# Changing a minibinder against a NIPSNAP domain protein

The target is a NIPSNAP domain-containing protein from the Klebsiella/Raoultella group. Its site is mostly helical, with nonpolar and aromatic side chains set among charged ones, and takes in some neighbouring loop and strand.

Target sequence: MGTGHKLTGISVARVYSGLNSSDYSLLHQALISHAATLTPVTGKCRITRTGIMINQLRLYTINPDLRDKFLARFEKHAARIMRDKYGFNILAMWLSGESARLRFIYLLSWTDKTAMNNSWAEFMADEEWRTIKKQFWETTPEPVLSIEDIVLEAAGFSSPL

The starting binder has 63 residues and three helices: DEEIVEFFREAFAGYFSPSQQRRVDRIFEEKRRELRETRSEEGAERILRELALRLVRLLRRFN

Predicted starting complex, target first:
């Protein structure tokens, strides 16, 4: 086999260039948990000063055969870690539908988008949560089939939550 | 570079269920092939940025 042209000298840090704050937070958190040799320019995103309280609606489509296992995992582990470790403010949680289209829906409140992005990145990288999911998957398929995530700004005429 | 792709694969370990991991693995294989074919440092940088963005999109979809 002939010598191929090697591409050397590319810094992983240059991959960060041009990412929005949400993408930066997720990528950065994944990479720093793996490698101490990365030297990103900053550990925190300083992009925006939205300053506006926002809400976030999360709509999970759930495999109905795994309804109870999903609910137990969410109640005993995910919601606890979200609230206790990362300060998620979960205002309400609901189930919707049955059989053909089971959805689990929850509403969050955030002080701003920066807080939201940082807390989600930290939660997704949480070692306890990742271990719980890994152990769950040893015996059980993932119950969450898909997620819709909607960031919301209050209409001026809305009643307060 | 294959070493950088392996670094990303290891960094995203544990974020995806086994069934989701098949989709993730196909993306890694596609990007490894593209990296072997590129002739420039700028091309390789673009390929790696595209890999990072696709991985982040999947994180959002499944987490």
């Amino acid at each position: 086999m002939g010598t191929g042209h090697k591409l050397t000298g590319i810094s992983v840090a240059r991959v960060y260039s041009g990412l929005n704050s949400s993408d930066y937070s997720l990528l950065h958190q994944a990479l720093i948990s793996h490698a101490a040799t990365l030297t990103p320019v900053t550990g925190k995103c300083r992009i925006t000063r939205t300053g506006i309280m926002i809400n976030q609606l999360r709509l999970y489509t759930i495999n109905p055969d795994l309804r109870d296992k999903f609910l137990a995992r969410f109640e005993k582990h995910a919601a606890r870690i979200m609230r206790d470790k990362y300060g998620f403010n979960i205002l309400a949680m609901w189930l919707s539908g049955e059989s053909a289209r089971l959805r689990f829906i929850y509403l969050l409140s955030w002080t701003d988008k920066t807080a939201m992005n940082n807390s989600w990145a930290e939660f997704m990288a949480d070692e306890e949560w990742r271990t719980i999911k890994k152990q769950f998957w040893e015996t059980t398929p993932e119950p969450v089939l898909s997620i819709e995530d909607i960031v919301l700004e209050a209409a001026g005429f809305s009643s307060p939550l | 570079d294959e070493e950088i792709v392996e670094f990303f694969r290891e960094a995203f370990a544990g974020y995806f269920s086994p069934s989701q991991q098949r989709r993730v693995d196909r993306i890694f294989e596609e990007k490894r092939r593209e990296l072997r074919e590129t002739r420039s440092e700028e091309g390789a940088e673009r390929i790696l940025r595209e890999l990072a963005l696709r991985l982040v999109r999947l994180l959002r979809r499944f987490n």

Its first and third helices lie against the target's Ile10 to Leu38 stretch, while the loop after its first helix and its C-terminus reach the target's Met124 to Trp137 region. All structures and outcomes here are predicted by computation, and none is measured. Each candidate is compared with the baseline, the best design up to that point.

## Glutamines at 11 and 15

With glutamine in place of both Ala11 and Tyr15, predicted binding is greatly weakened relative to the baseline. The binder's Ala11 sits against the target's Leu31 and His34, and its Tyr15 lies among the target's Ala30, Met124, Ala125 and Arg130. The candidate has no reliable pose. Polar amides probably suit these largely nonpolar surroundings poorly, though either could be responsible.

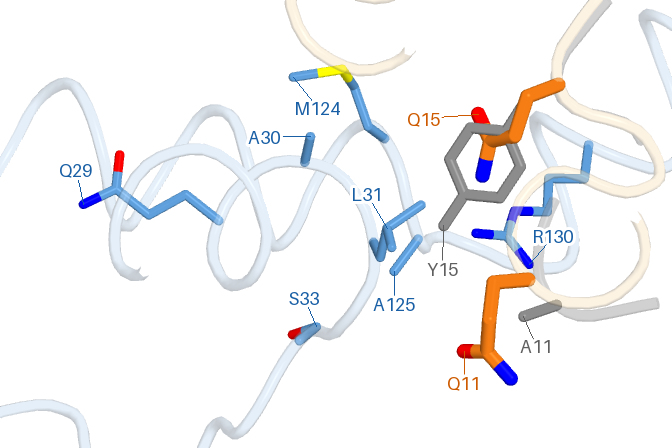
Glutamines in place of Ala11 and Tyr15 near the target's Leu31 and Met124, with old side chains gray, new ones orange and target residues blue. The close-ups each come from a single predicted structure, whose polar contacts are dashed; a bond that most other predictions lack is treated as absent in the text.

## Alanine at 7, aspartate at 18

Alanine in place of Phe7, with aspartate in place of Pro18, is predicted to be unfavorable for binding. In the baseline, Phe7 covers the target's Leu31, His34 and Leu38, and Pro18 rests on its Trp137. Both rings go at once and the binder cannot be placed with confidence, so the cost cannot be assigned to either.

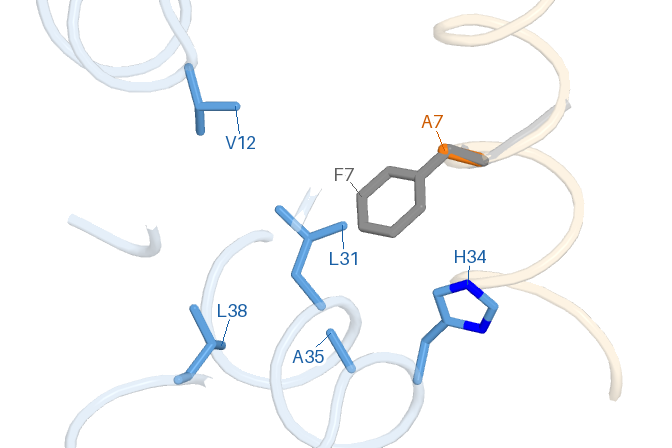
Alanine in place of Phe7, beside the target's Leu31, His34 and Leu38.

## Tryptophan at 15, prolines at 17 and 63

Tryptophan in place of Tyr15, with proline in place of both Ser17 and Asn63, is computed to enhance affinity. Trp15 keeps the tyrosine's partners while offering a broader ring. Pro17 retains the target's Trp137 and adds its Glu142.

At the binder's C-terminus, Pro63 stays against the target's Met124, gains Ile147, and gives up the asparagine's hydrogen bonds to Arg58 and Lys133 for backbone bonds to Trp129 and Lys133. Some hydrogen bonds elsewhere disappear, but fuller packing and stiffer loops plausibly outweigh them. All three changes enter the baseline, with the credit shared.

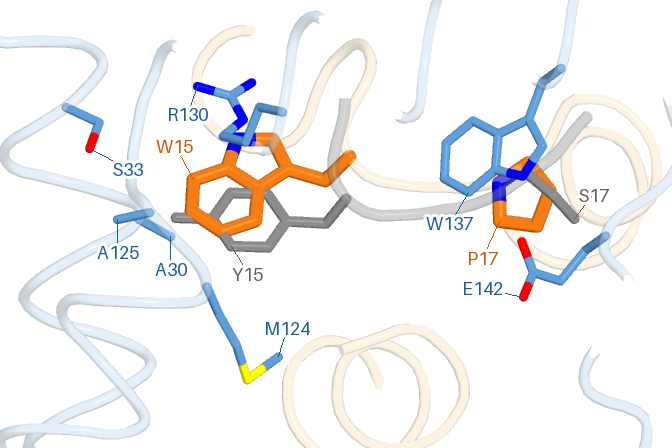
Tryptophan in place of Tyr15 and proline in place of Ser17, with the target's Met124, Arg130, Trp137 and Glu142.

## Glutamate at 21, alanine at 59

With glutamate in place of Gln21 and alanine in place of Leu59, modelled recognition of the target improves on the baseline. Neither residue at 21 makes a lasting contact. Leu59 lies against the target's Leu26, whereas alanine only grazes Leu26 and Met124.

The binder's Trp15 now reaches that leucine, its Arg60 bonds to the target's Ser22 backbone, and its Glu10 regains a hydrogen bond to the target's His34. The smaller side chain may let its neighbours settle closer. Both changes are carried forward.

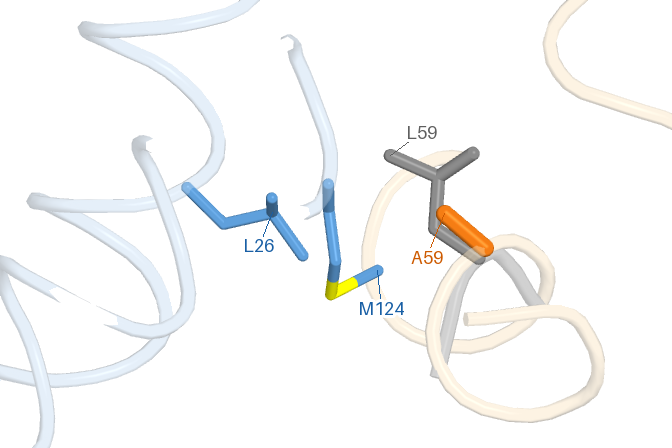
Alanine in place of Leu59, near the target's Leu26 and Met124.

## Arginine at 3, phenylalanine at 52, isoleucine at 56

The predicted effect of arginine in place of Glu3, phenylalanine in place of Ala52 and isoleucine in place of Val56 is detrimental. Arg3 loses a hydrogen bond to the target's Gly4 backbone. Phe52 still meets the target's Leu27, but Ile56 no longer does, and the binder's Phe7 and Ala11 leave the target's Leu31. Extra bulk on the third helix may be propping the interface open.

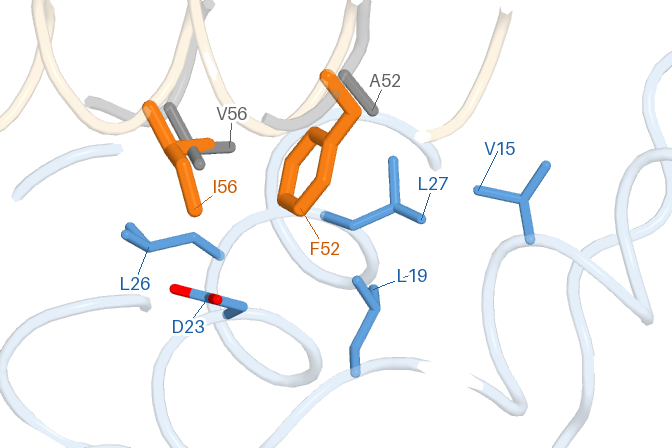
Phenylalanine in place of Ala52 and isoleucine in place of Val56, facing the target's Asp23, Leu26 and Leu27.

## Proline at 1, aspartate at 45

Proline in place of Asp1 and aspartate in place of Glu45 leave predicted binding essentially unchanged. Position 1 has no persistent partner either way, and the shorter acid at 45 keeps the salt bridge to the target's Arg14, which seems to accept either length. The baseline stands.

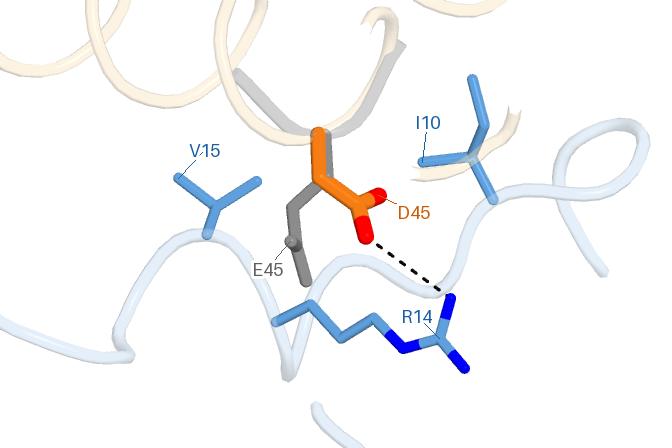
Aspartate in place of Glu45, next to the target's Arg14.

## Valine at 3, methionine at 4

Valine in place of Glu3, with methionine in place of Ile4, comes out about neutral for predicted binding. Valine gives up the bond to the target's Gly4 and just brushes Thr8, while position 4 shifts from the target's Leu7 to Val12. These contacts near the target's N-terminus appear interchangeable, and neither change is kept.

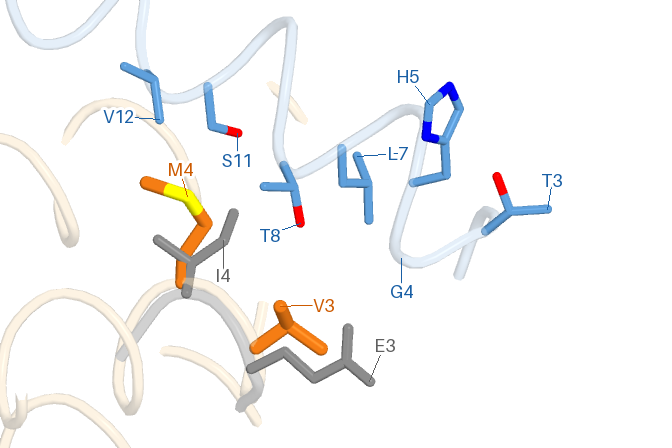
Valine in place of Glu3 and methionine in place of Ile4, near the target's Gly4, Leu7, Thr8 and Val12.

## Tryptophan at 8, asparagine at 10, glutamine at 48

Tryptophan in place of Phe8, asparagine in place of Glu10 and glutamine in place of Leu48 together reduce computed affinity. Trp8 extends beyond the target's Leu31 to Val15 and Leu27. However, Asn10 loses the hydrogen bond to the target's His34, Gln48 hardly reaches the Val15 that leucine covers, and the binder's Ala11 comes off Leu31. The larger ring's gains apparently do not repay these losses.

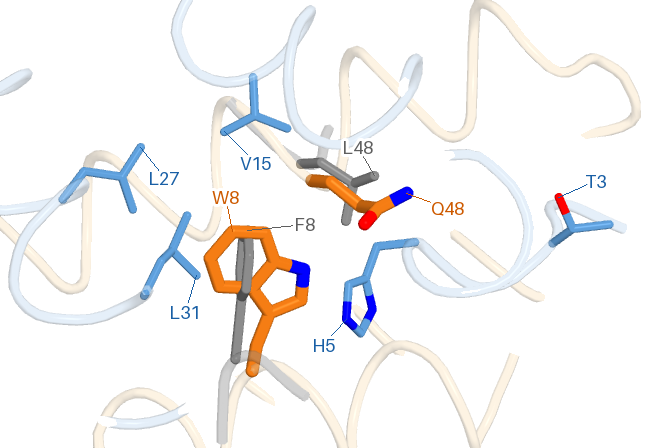
Tryptophan in place of Phe8 and glutamine in place of Leu48, with the target's Val15, Leu27 and Leu31.

## Aspartate at 45, leucine at 49

With aspartate in place of Glu45 and leucine in place of Arg49, predicted recognition roughly equals the baseline's. Asp45 again pairs with the target's Arg14. Leu49 trades a hydrogen bond to that arginine's backbone for packing against the target's Gly18 and Leu19, seemingly an even exchange. The baseline is retained.

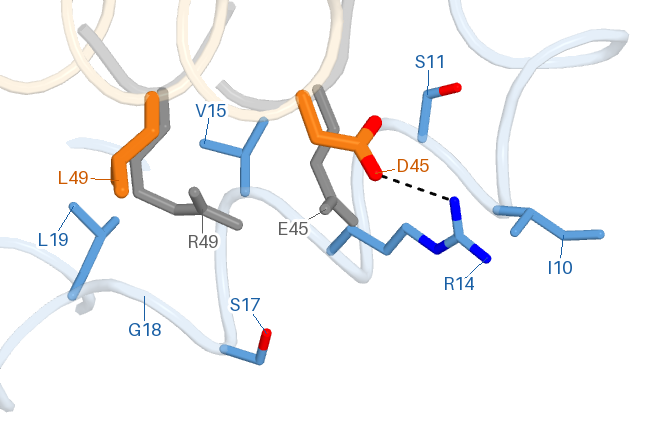
Aspartate in place of Glu45 and leucine in place of Arg49, beside the target's Arg14, Gly18 and Leu19.

## Threonine at 4, alanine at 7

The computed effect of threonine in place of Ile4 and alanine in place of Phe7 is favorable. Both shed contact: Thr4 leaves the target's Leu7 and skims Ile10, and Ala7 keeps only a light touch on Leu31 where the ring also spans His34, Ala35 and Leu38.

Elsewhere, the binder's Ala11 trades the target's His34 for Ala30, its Leu48 meets Ile10, and its Arg49 bonds to the Val15 backbone. A slimmer first helix may seat the binder better, and both changes join the baseline. This also casts suspicion on Asp18 in the earlier Ala7 candidate, although the background differs.

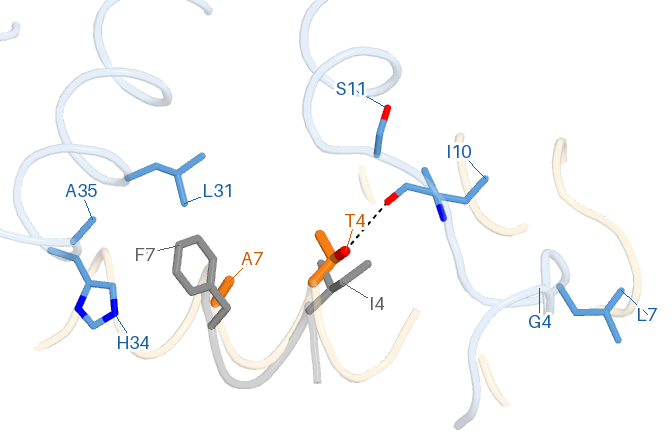
Threonine in place of Ile4 and alanine in place of Phe7, near the target's Ile10, Leu31 and His34.

## Phenylalanine at 11, lysine at 45, proline at 59

Phenylalanine in place of Ala11, lysine in place of Glu45 and proline in place of Ala59 sharply weaken predicted binding. No dependable pose emerges, and each change is suspect. The ring may crowd the target's Ala30 and Leu31, lysine replaces the acid paired with the target's Arg14, and proline may disrupt the binder's third helix.

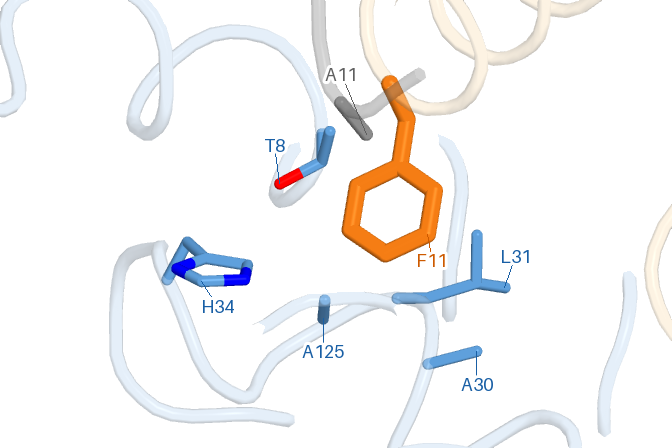
Phenylalanine in place of Ala11, by the target's Ala30, Leu31 and His34.

## Tyrosine at 8, glycine at 18, tyrosine at 41

Tyrosine in place of both Phe8 and Glu41, with glycine in place of Pro18, is unfavorable for modelled binding. Tyr8 still meets the target's Leu31. Gly18 loses the target's Trp137, and Tyr41 lies against its Leu7 and Ile10 but forfeits a salt bridge to Arg14. The binder's Pro17 also leaves the target's Glu142, perhaps because glycine loosens that turn.

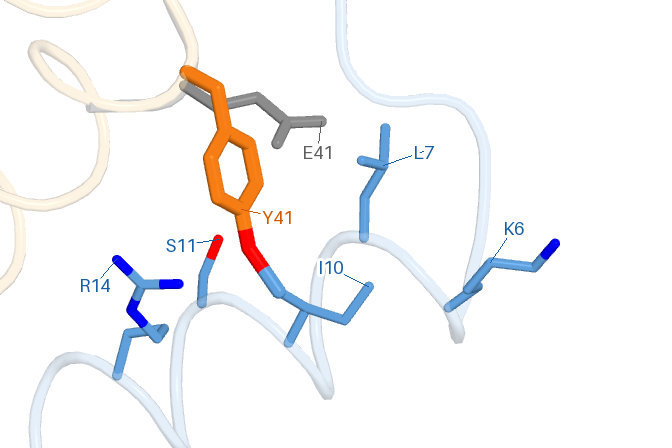
Tyrosine in place of Glu41, with the target's Leu7, Ile10 and Arg14.

## Phenylalanine at 1, tyrosine at 8

Phenylalanine in place of Asp1, with tyrosine in place of Phe8, is predicted to lower affinity. Asp1 rests against the target's Thr8 in this baseline, and the ring scarcely reaches it. Tyr8 keeps the target's Leu31. Its hydroxyl may be awkward on that nonpolar surface, but the contacts explain little.

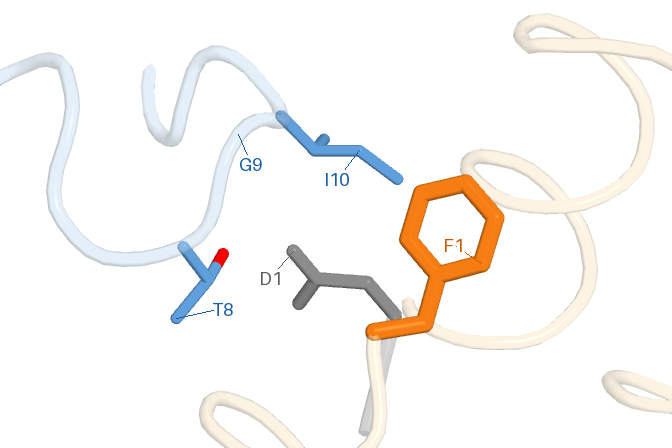
Phenylalanine in place of Asp1, near the target's Thr8.

## Valine at 48, lysine at 56, isoleucine at 62

With valine in place of Leu48, lysine in place of Val56 and isoleucine in place of Phe62, predicted recognition is far poorer. The binder's position becomes uncertain. In the baseline, Leu48 meets the target's Ile10, Phe62 its Lys133 and Glu142, and Val56 its Asp23, Leu26 and Leu27. Burying a lysine against those leucines is a plausible cost despite the nearby acid, though it is not tested alone.

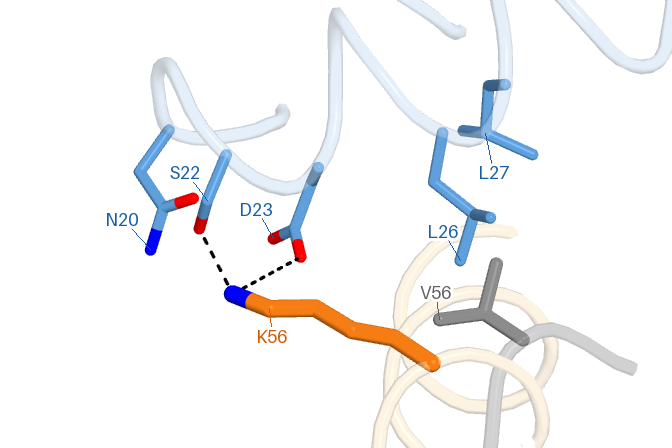
Lysine in place of Val56, facing the target's Asp23, Leu26 and Leu27.

## Leucine at 1, asparagine at 16

The modelled effect of leucine in place of Asp1 and asparagine in place of Phe16 is detrimental. Leu1 only skims the target's Thr8 and Ile10, and position 16 is marginal to the target's Trp137 before and after. So small a contact difference leaves the result unexplained, though Phe16 might support the binder's own loop.

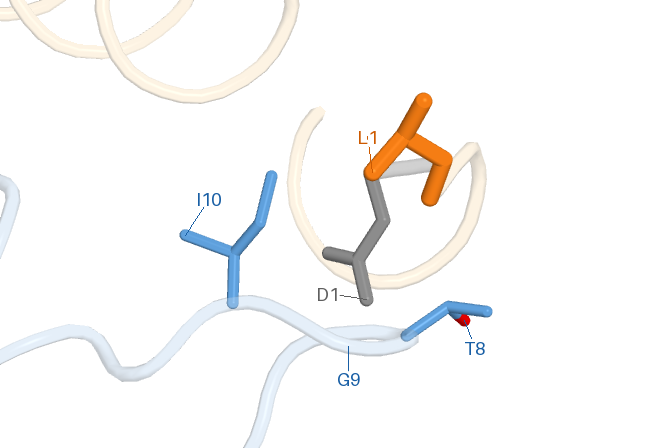
Leucine in place of Asp1, near the target's Thr8 and Ile10.

## Leucine at 17, alanine at 53

Leucine in place of Pro17 and alanine in place of Leu53 leave predicted binding much weaker, with no trustworthy pose. Pro17 lies against the target's Trp137 and Glu142, and Leu53 against its Leu19 and Asp23. The candidate probably loses loop rigidity on one side of the site and nonpolar cover on the other.

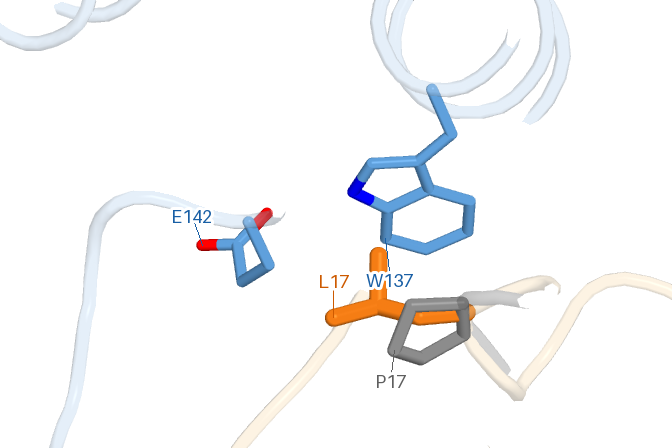
Leucine in place of Pro17, laid onto the earlier design's pose beside the target's Trp137 and Glu142.

## Glutamate at 1, valine at 10, glutamate at 52

Glutamate in place of both Asp1 and Ala52, with valine in place of Glu10, is strongly unfavorable for predicted binding. The binder shifts. Glu1 loses the target's Thr8, Val10 moves from its His34 to Ser21, and Glu52 abandons its Leu27 to hydrogen-bond with Tyr24 and His28. The binder's Ala11 and Trp15 both lose the target's Ala30. A charge at 52 may be unable to sit against Leu27, making the new bonds a symptom of displacement.

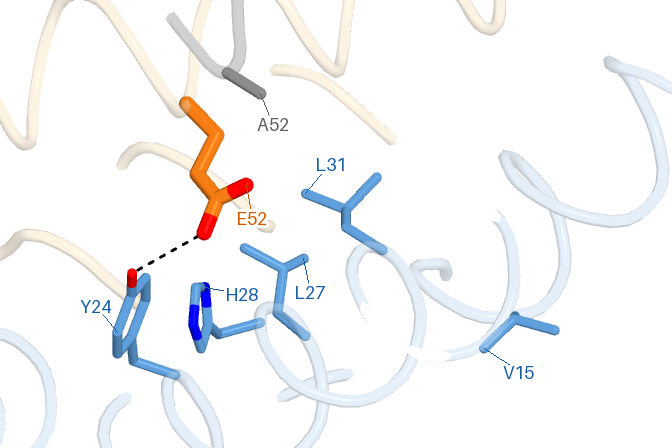
Glutamate in place of Ala52, with the target's Tyr24, Leu27, His28 and Leu31.

## Lysine at 41, glutamate at 63

Lysine in place of Glu41, with glutamate in place of Pro63, is computed to reduce affinity. Lys41 loses the target's Ile10 and Arg14, as like charges would suggest. Glu63 keeps its backbone bonds and swaps the target's Ile147 for Trp120 and a salt bridge to Arg58. That new ion pair evidently does not offset the losses.

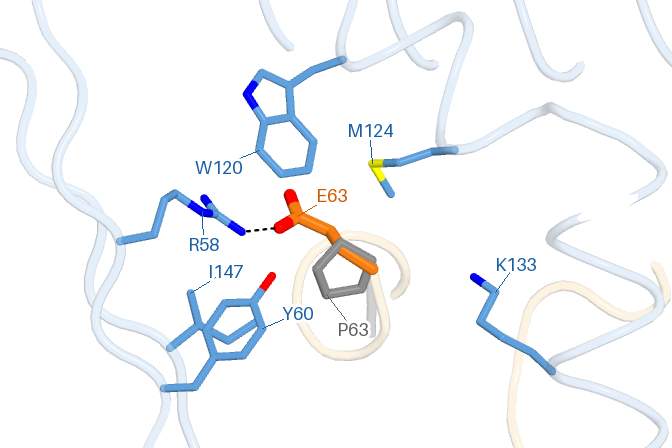
Glutamate in place of Pro63, among the target's Arg58, Trp120, Met124 and Lys133.

## Leucine at 12, asparagine at 53, leucine at 62

With leucine in place of both Phe12 and Phe62 and asparagine in place of Leu53, modelled recognition falls far below the baseline's. No convincing pose remains. Phe12 normally covers the target's Leu27 and Ala30, Leu53 its Leu19, and Phe62 its Glu142. Removing both rings and adding a polar group probably strips away too much packing.

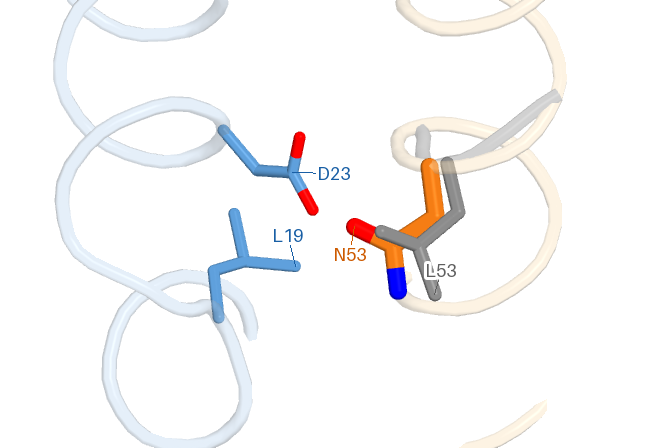
Asparagine in place of Leu53, laid onto the earlier design's pose by the target's Leu19 and Asp23.

## The resulting design

The best design overall carries Thr4, Ala7, Trp15, Pro17, Glu21, Ala59 and Pro63. It is predicted to bind far better than the start, with a confidently modelled interface.

Final sequence: DEETVEAFREAFAGWFPPSQERRVDRIFEEKRRELRETRSEEGAERILRELALRLVRLARRFP

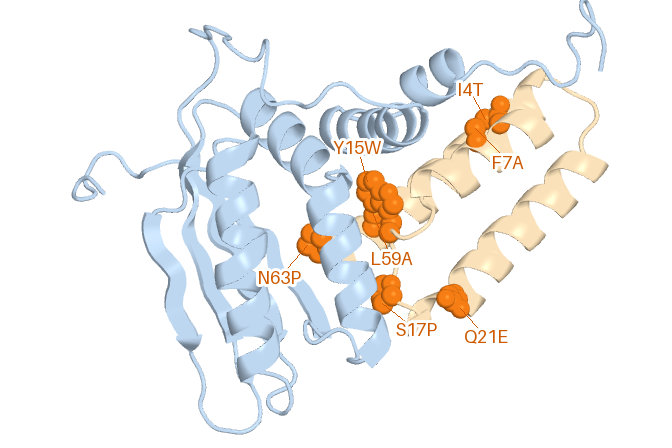
The final complex, with the target pale blue, the binder pale orange and side chains that differ from the start as orange spheres.

## What this target wants

Since the changes come in groups, preferences at single positions are inferences. The predictions favor a close nonpolar fit over the target's Leu19, Leu26, Leu27, Ala30 and Leu31. On the binder, that means phenylalanine at 8 and 12, leucine at 53, valine at 56 and alanine at 11 and 52, with small residues at 4, 7 and 59.

Around the target's Met124 and Trp137, they favor rings: tryptophan at binder position 15, phenylalanine at 62 and proline at 17, 18 and 63. At the edges, they favor acids at binder positions 41 and 45 for the target's Arg14, Glu10 for its His34, and Arg60 for its Ser22 and Asp23.

They argue against bulk or polarity at binder positions 11, 52 and 56, shrinking Leu53, positive charge facing the target's Arg14, and giving up the prolines. An added salt bridge or a larger side chain is not expected to help if the surrounding fit suffers.